A serine at the start of a helix marks one edge of the binding site on the target, a phosphopantetheine-binding protein from Gammaproteobacteria. Beside it lies a hydrophobic patch bordered by charged residues and histidines. All structures here are modeled, and the binding outcomes are predicted from them rather than measured.

Target sequence: LTANGKLDRKALPAPDAQSLISRGYEAPQGEVETLLASIWADVLTVEQVGRHDHFFELGGHSLLAVMLIERMRQVGLSADVHVLFGQPTVAALAAAA

Starting minibinder, 90 residues: MSEREEFRLYARALKTLIEMAQNEREREMYKEAYEILRDFGDVEMMEKQLKRLKRVIEENQGMPALSLLKELYEFLEEIYRKRKAEEANQ

Modelled complex:
């Protein structure tokens, strides 16, 4: 369990399980999302990343976001800076790639 | 992460953002931050460049990746504080 609190998704009871704003883990869909999720997990040092998880809510910050962009370019994925700094989910970045 | 490594990462990040900028306004903001970082020298220059970076941040609210410039400001300000304190102890 990370100390970061916002990522207690594995073991934490979900007091907001019925909340419309709560999102559980959803696995990446397709090859691009799977690749992105693995890069995100590596950059953020977390065990797994779901397709709707938000980069900055998982402990990301702006320097790491640019490092993520660099990693994406290394594997041939185009990164959209405006998407990353606006609505940064794996699904959104994959759709823009 | 050492200060030198972090300095290099910010320089690399800013060069990447310059390359990817979608318009000249974004590009100029990132370029000015890169110049501030490049010219972050002795204590007098540090003070000047911190004032310059603060102005860049204030003048470019709403621009993409502005949060990187804010993180850079905090990093550079800490370096400045340490060097200023070292001078006071001479």
């Amino acid at each position: 369990l990370t100390a970061n609190g916002k990522l207690d998704r594995k073991a934490l009871p979900a007091p907001d399980a019925q909340s419309l704003i709560s999102r559980g883990y959803e696995a990446p869909q397709g090859e691009v999302e799977t690749l992105l999720a693995s890069i995100w997990a590596d950059v953020l040092t977390v065990e797994q990343v779901g397709r709707h998880d938000h980069f900055f809510e998982l402990g990301g910050h702006s320097l790491l976001a640019v490092m993520l962009i660099e990693r994406m370019r290394q594997v041939g994925l185009s990164a959209d800076v405006h998407v990353l700094f606006g609505q940064p989910t794996v699904a959104a970045l994959a759709a823009a790639a | 992460m050492s200060e030198r490594e972090e300095f290099r990462l910010y320089a690399r990040a800013l060069k990447t953002l310059i390359e990817m900028a979608q318009n000249e306004r974004e590009r100029e903001m990132y370029k000015e931050a890169y110049e501030i970082l490049r010219d972050f020298g002795d204590v007098e220059m540090m003070e000047k460049q911190l004032k310059r970076l603060k102005r860049v941040i204030e003048e470019n609210q709403g621009m993409p990746a502005l949060s990187l410039l804010k993180e850079l400001y905090e990093f550079l300000e800490e370096i400045y504080r340490k060097r200023k304190a070292e001078e006071a102890n001479q």

Helix 1 of the binder runs along target L63, V66, E70 and R73, while helix 4 meets the serine, S62. Binder loops and helix 2 reach target H82 and F85. Each trial makes replacements in the reference, the best design so far, and they carry forward only if they improve on it.

## Trial 1

Binding is modeled for the Y10K/L17I/M20K variant, and the result is a large loss relative to the reference. These helix 1 positions originally cover hydrophobic surface: Y10 meets target L63, L17 meets V66 and V81, and M20 lies among I69, R73, A79 and V81. The variant has no reliable pose. Lysine may be costly to bury here, particularly near the positive target R73.

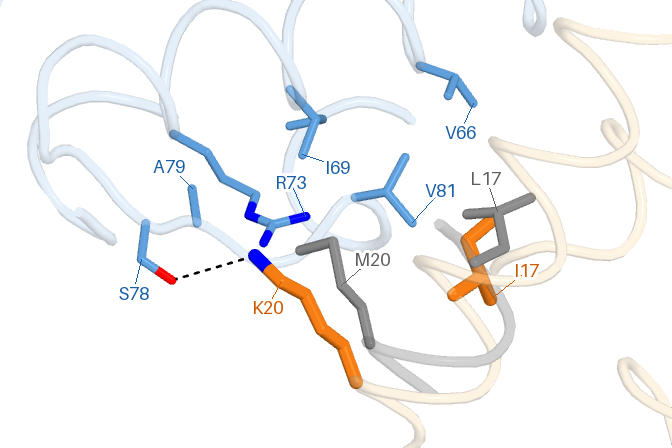
M20K and L17I near target V66, I69, R73 and V81, with old side chains gray, new ones orange and target residues blue. Only one of the repeated predictions is pictured each time, with dashes for its possible hydrogen bonds; only those that persist from model to model count as bonds in the text.

## Trial 2

As for T16Y/L17W/M20D, the binder is predicted to end up binding far worse. In the reference, T16 hydrogen-bonds to target E70 and joins L17 against target V66. No dependable complex emerges, possibly because the aromatic rings crowd this face of helix 1 while aspartate brings charge into the methionine's largely nonpolar niche.

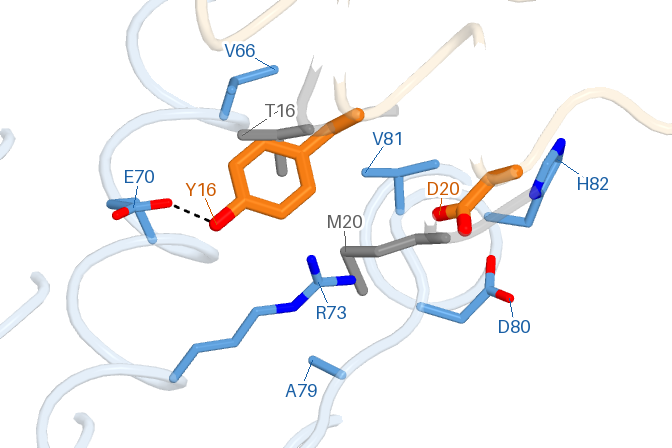
M20D and T16Y with target V66, E70, R73 and V81.

## Trial 3

When P64E/L68I/E71L is put into the binder, predicted affinity falls sharply. Loop residue P64 originally touches target H82, and on helix 4, L68 rests on target S62 and L63 while E71 hydrogen-bonds to their backbone. A carboxylate suits the exposed amides at the start of a helix. Leucine cannot bond to them, which may help explain why the variant finds no clear placement.

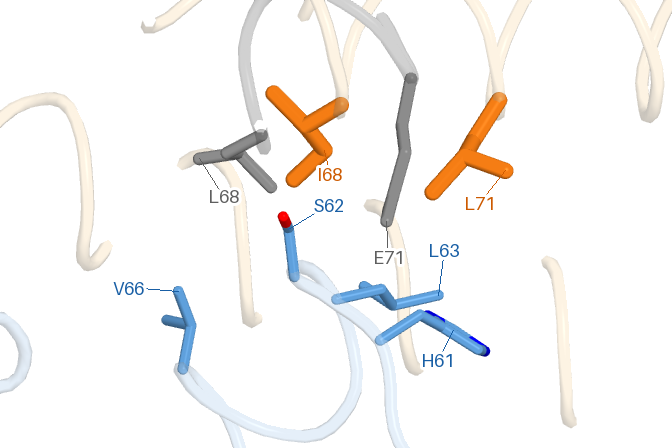
E71L and L68I beside target H61, S62, L63 and V66.

## Trial 4

For Q22R/A65L/L68F, computed binding is on a par with the reference. In the loop, L65 extends the alanine's contact with target F85 to V81 and H82, and F68 on helix 4 adds target V66. However, R22 lacks the glutamine's hydrogen bond to target H82, and binder L17 loses target V81. The gains and losses may cancel.

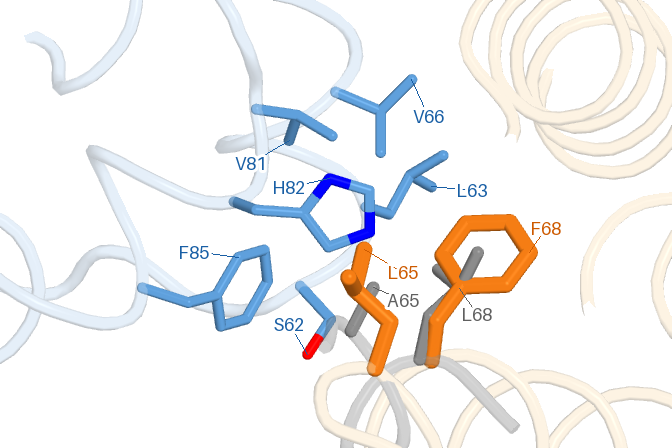
L68F and A65L with target L63, V66, V81, H82 and F85.

## Trial 5

With T16V/E26D/L68I, the binder is expected to bind far worse. The replacements look conservative, yet the pose becomes uncertain. Valine lacks the hydroxyl that T16 offers target E70, aspartate may fall short of the bond from helix 2 residue E26 to target H82, and branched isoleucine may fit poorly against target S62 and L63.

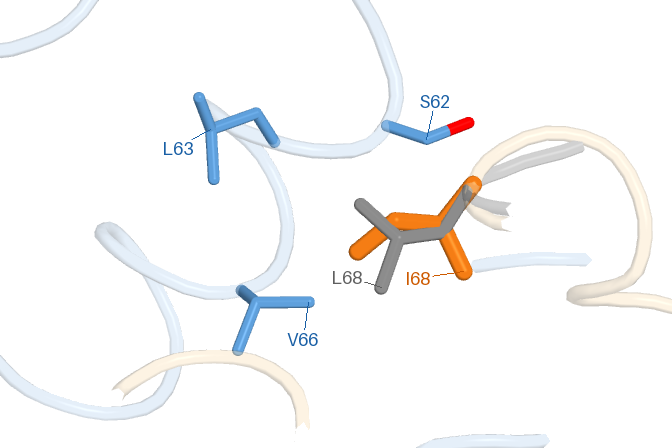
L68I laid onto the earlier design's pose, near target S62, L63 and V66.

## Trial 6

Introducing L9V/E19S/E71A lowers predicted affinity greatly. In the reference, L9 touches target L63, E19 forms a salt bridge with target R73, and E71 hydrogen-bonds to target S62 and L63. The variant cannot be placed with confidence, plausibly because shorter side chains weaken the hold of helices 1 and 4 together.

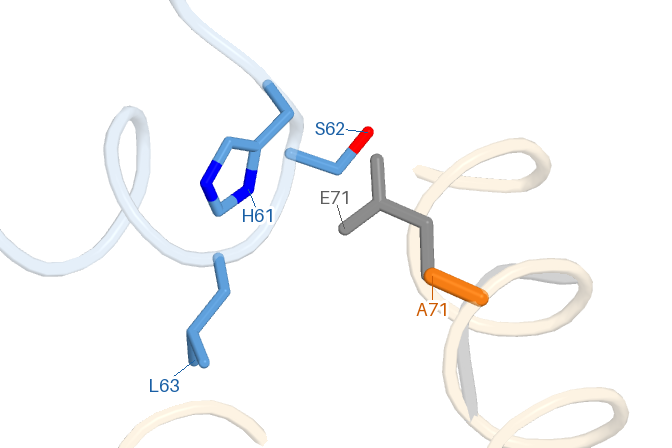
E71A superposed on the earlier pose, with target H61, S62 and L63.

## Trial 7

Modeling the E19P/E26R/A65D variant gives a large loss in binding. The original residues engage target R73, H82 and F85, respectively, and no trustworthy pose shows the new ones. Each is suspect: proline can disrupt helix 1, arginine reverses the charge beside the histidine, and aspartate is a poor partner for a nonpolar ring.

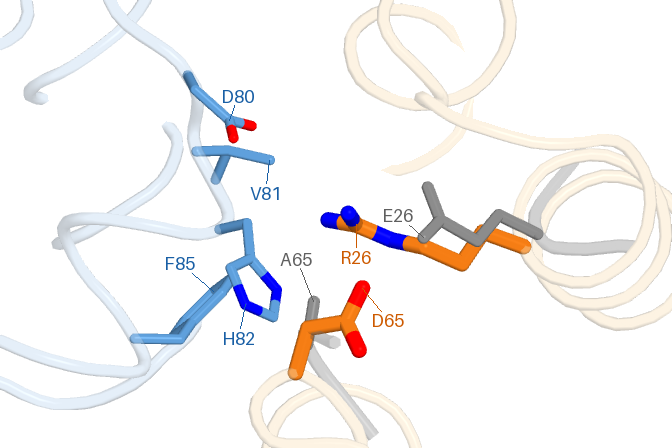
E26R and A65D near target D80, V81, H82 and F85.

## Trial 8

As for Y10F/A13I/E71D, predicted binding ends up much weaker. Y10 originally lies on target L63, and the small A13 on target V66, where isoleucine may not fit. Aspartate keeps the charge of E71 but has less reach toward the backbone of target S62 and L63. Without a reliable pose, these explanations remain tentative.

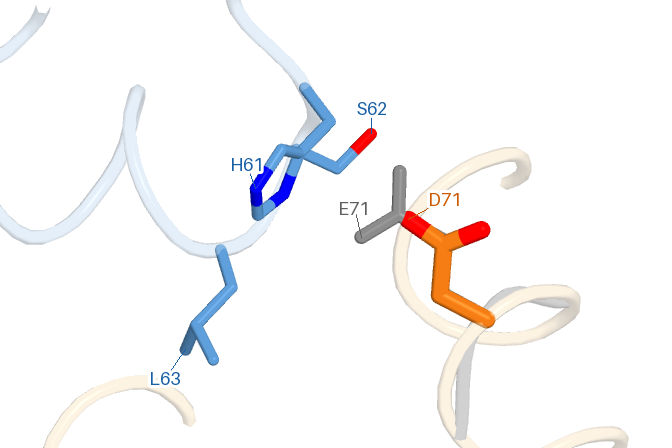
E71D overlaid on the earlier pose, beside target H61, S62 and L63.

## Trial 9

When L9Q/D39E/L68F enters the binder, computed affinity falls. Q9 still touches target L63, position 39 on helix 2 has no lasting target contact in either form, and F68 again adds target V66. The contacts do not explain the loss, although glutamine may cover target L63 less well than leucine.

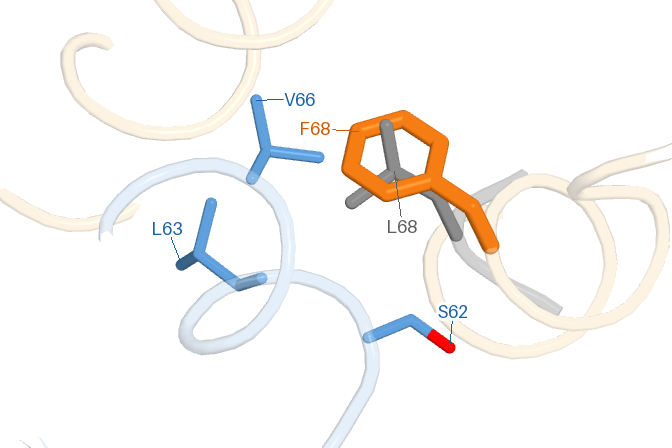
L68F against target S62, L63 and V66.

## Trial 10

Binding is modeled for M20Q/A65L/L68F, and the result is a gain over the reference. Q20 on helix 1 trades the methionine's broad packing for hydrogen bonds to the backbone of target A79 and V81, while still touching V81. L65 and F68 widen the hydrophobic contact as in trial 4, and binder Q22 loses its hydrogen bond to target H82. Comparison with that trial suggests that Q20 helps, though the variants also differ at position 22. All three replacements carry forward.

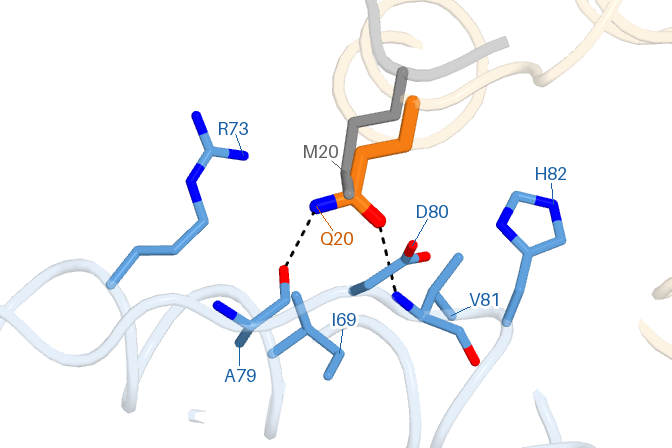
M20Q, with the old binder laid onto the new pose, near target I69, R73, A79 and V81.

## Trial 11

With R4E/L9R/Q22R, the binder is predicted to bind about as well as the new reference. Position 4 on helix 1 stays out of steady contact. R9 touches target L63 and M67 as the leucine does, presumably through its aliphatic stem, and R22 keeps the glutamine's contact with target H82.

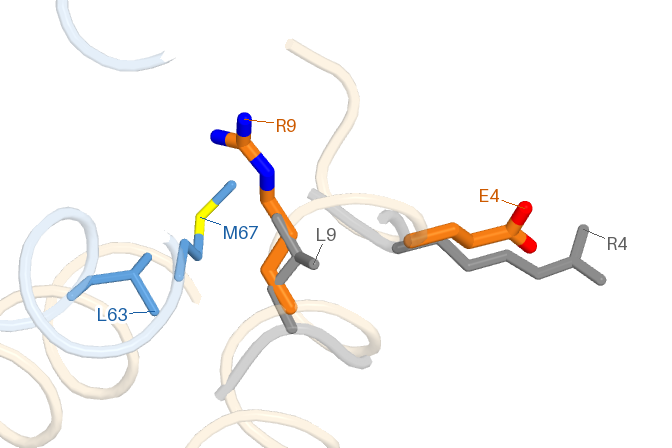
L9R and R4E with target L63 and M67.

## Trial 12

On introducing E6A/Y10I/L65A, modeled affinity holds. A65 retains target F85 but gives up V81 and H82. The pose shifts, bringing binder M1, A6 and I10 onto target M67, while the salt bridge from binder R12 to target E70 and some helix 1 packing disappear. The new contacts may offset those lost.

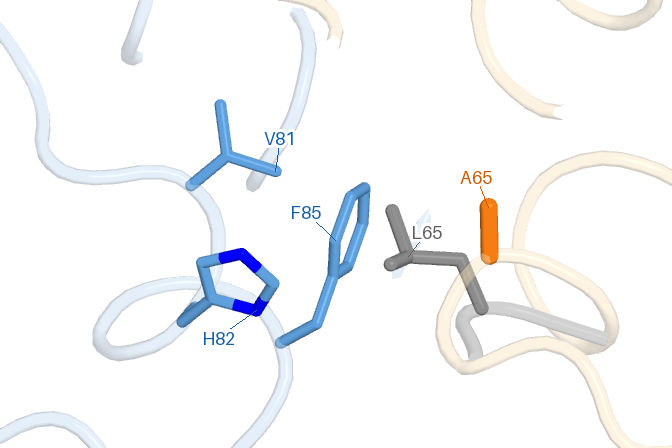
L65A beside target V81, H82 and F85.

## Trial 13

For Q22R/L65I/E71D, the predicted result is a large loss in binding. D71 still hydrogen-bonds to target S62 but loses the glutamate's bonds to target H61 and the L63 backbone, and binder S67 no longer bonds to S62. I65 touches only target F85, while R22 stays on target H82. Earlier variants tolerate Q22R and reduced packing at position 65, so the shorter acid is the likeliest cause, though it is not isolated.

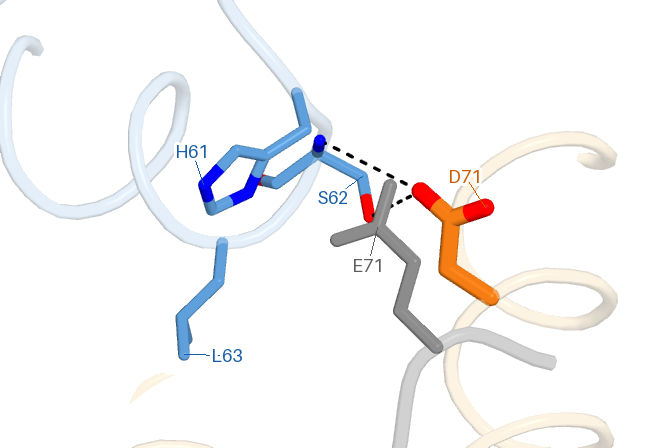
E71D with target H61, S62 and L63.

## Trial 14

As for R12L/Q20R/F68K, the binder is expected to bind much more weakly. Leucine cannot keep the salt bridge from R12 to target E70, arginine replaces the amide fitted to the backbone of target A79 and V81, and lysine puts charge where the ring covers target L63 and V66. Any of these could account for the lack of a settled pose.

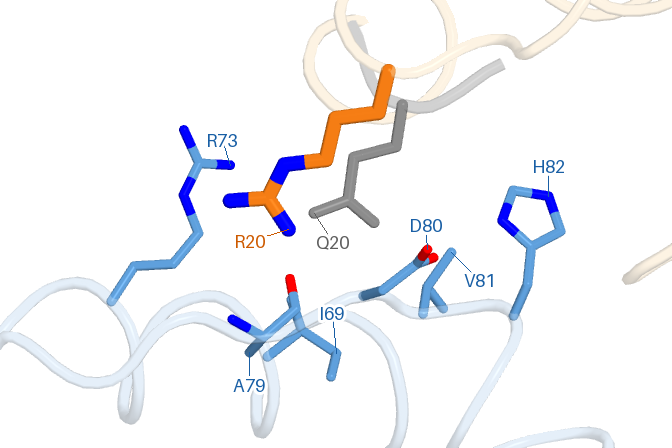
Q20R placed on the earlier pose, near target R73, A79 and V81.

## Trial 15

Putting E19Q/Q22L/S67L into the binder lowers predicted affinity. Q19 reduces the salt bridge with target R73 to a neutral hydrogen bond, while L22 keeps contact with target H82. On helix 4, L67 only grazes target S62, to which the serine hydrogen-bonds, and E71 loses its bond to target H61. Weaker polar pairing probably underlies the decline.

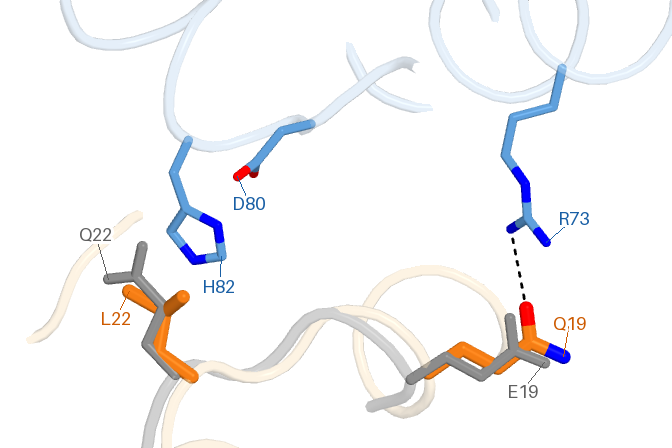
Q22L and E19Q with target R73, D80 and H82.

## Trial 16

Computed binding for L9R/Y30F/L76M shows a gain over the reference. R9 preserves the leucine's contacts with target L63 and M67, and binder E26 gains packing against target H82. Positions 30 and 76, on helices 2 and 4, make no steady target contact before or after. Since L9R also appears in the neutral trial 11, they may help indirectly by adjusting the fold, but the contacts do not settle this. All three replacements carry forward.

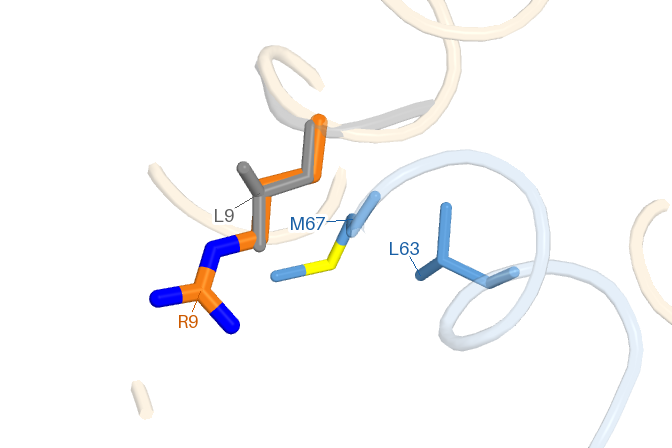
L9R against target L63 and M67.

## Trial 17

With Y10W/E19D/Q22H, predicted binding ends up about the same as for the updated reference. W10 stays on target L63, and H22 adds hydrogen bonds from the binder loop to target D80 and H82. These may balance several losses: the shorter D19 lets go of target R73, R9 leaves target L63, and E71 drops its bonds to target H61 and the L63 backbone.

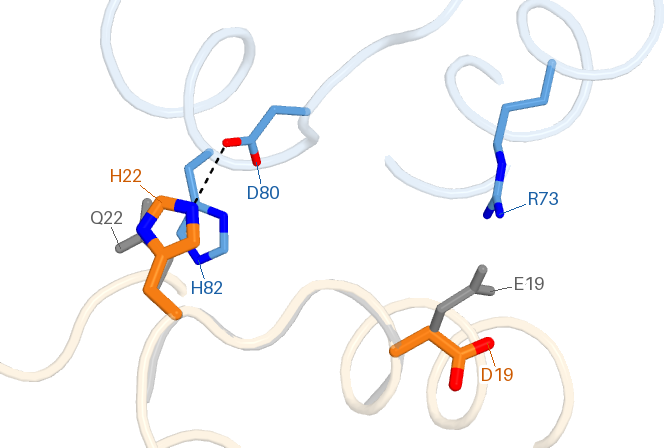
Q22H and E19D near target R73, D80 and H82.

## Trial 18

When L17R/Q22R/L65T is introduced, modeled affinity falls steeply. In the reference, L17 covers target V66 and V81, Q22 touches H82, and L65 spans V81, H82 and F85. No convincing pose remains. Arginine at position 17 probably forces charge into the hydrophobic center, and threonine may further reduce its cover.

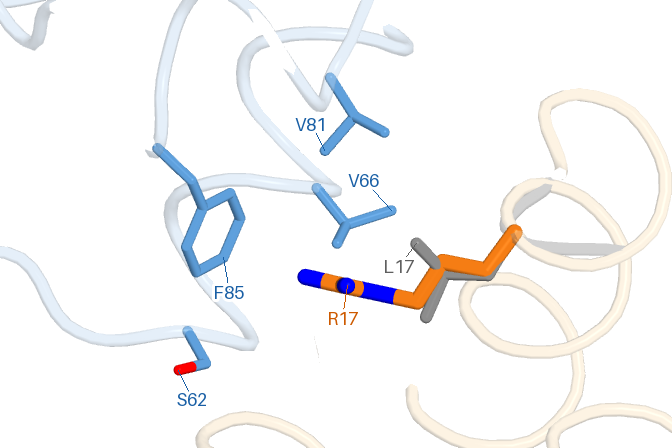
L17R laid onto the earlier pose, with target S62, V66, V81 and F85.

## What the predictions favor

The best design comes from trial 16 and carries L9R/M20Q/Y30F/A65L/L68F/L76M. It has a confidently modeled interface and is predicted to bind far better than the start.

Final sequence: MSEREEFRRYARALKTLIEQAQNEREREMFKEAYEILRDFGDVEMMEKQLKRLKRVIEENQGMPLLSFLKELYEFMEEIYRKRKAEEANQ

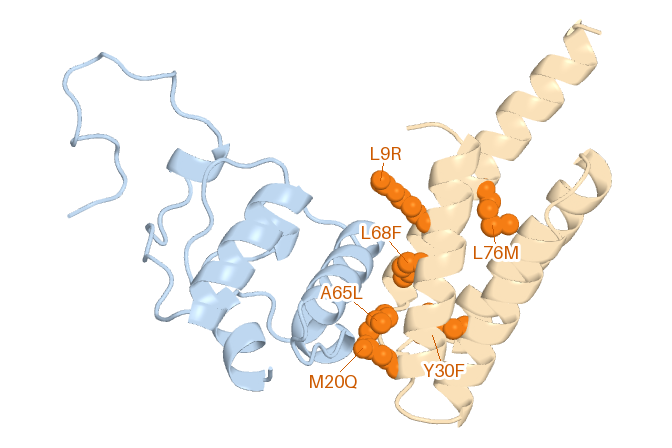
The whole final complex, with the target pale blue, the binder pale orange and side chains that differ from the start as orange spheres.

The predictions favor a nonpolar center over target L63, V66, V81 and F85, supplied by a small A13 together with L17, L65 and F68. Around it they favor polar groups of suitable reach: glutamate at binder position 71 and serine at 67 for the region around target S62, and glutamine at 20 for the backbone of target A79 and V81. Binder R12 and T16 pair with target E70, E19 with target R73, and E26 with target H82. Binder positions 9, 10 and 22 accept some variety, and position 65 also tolerates alanine.

Because replacements are tested in groups, individual preferences remain inferences. The predictions argue against charge at binder positions 17, 20, 65 and 68, added bulk at 13 and 16, proline within helix 1, and shortening or removing the carboxylate side chain at 71.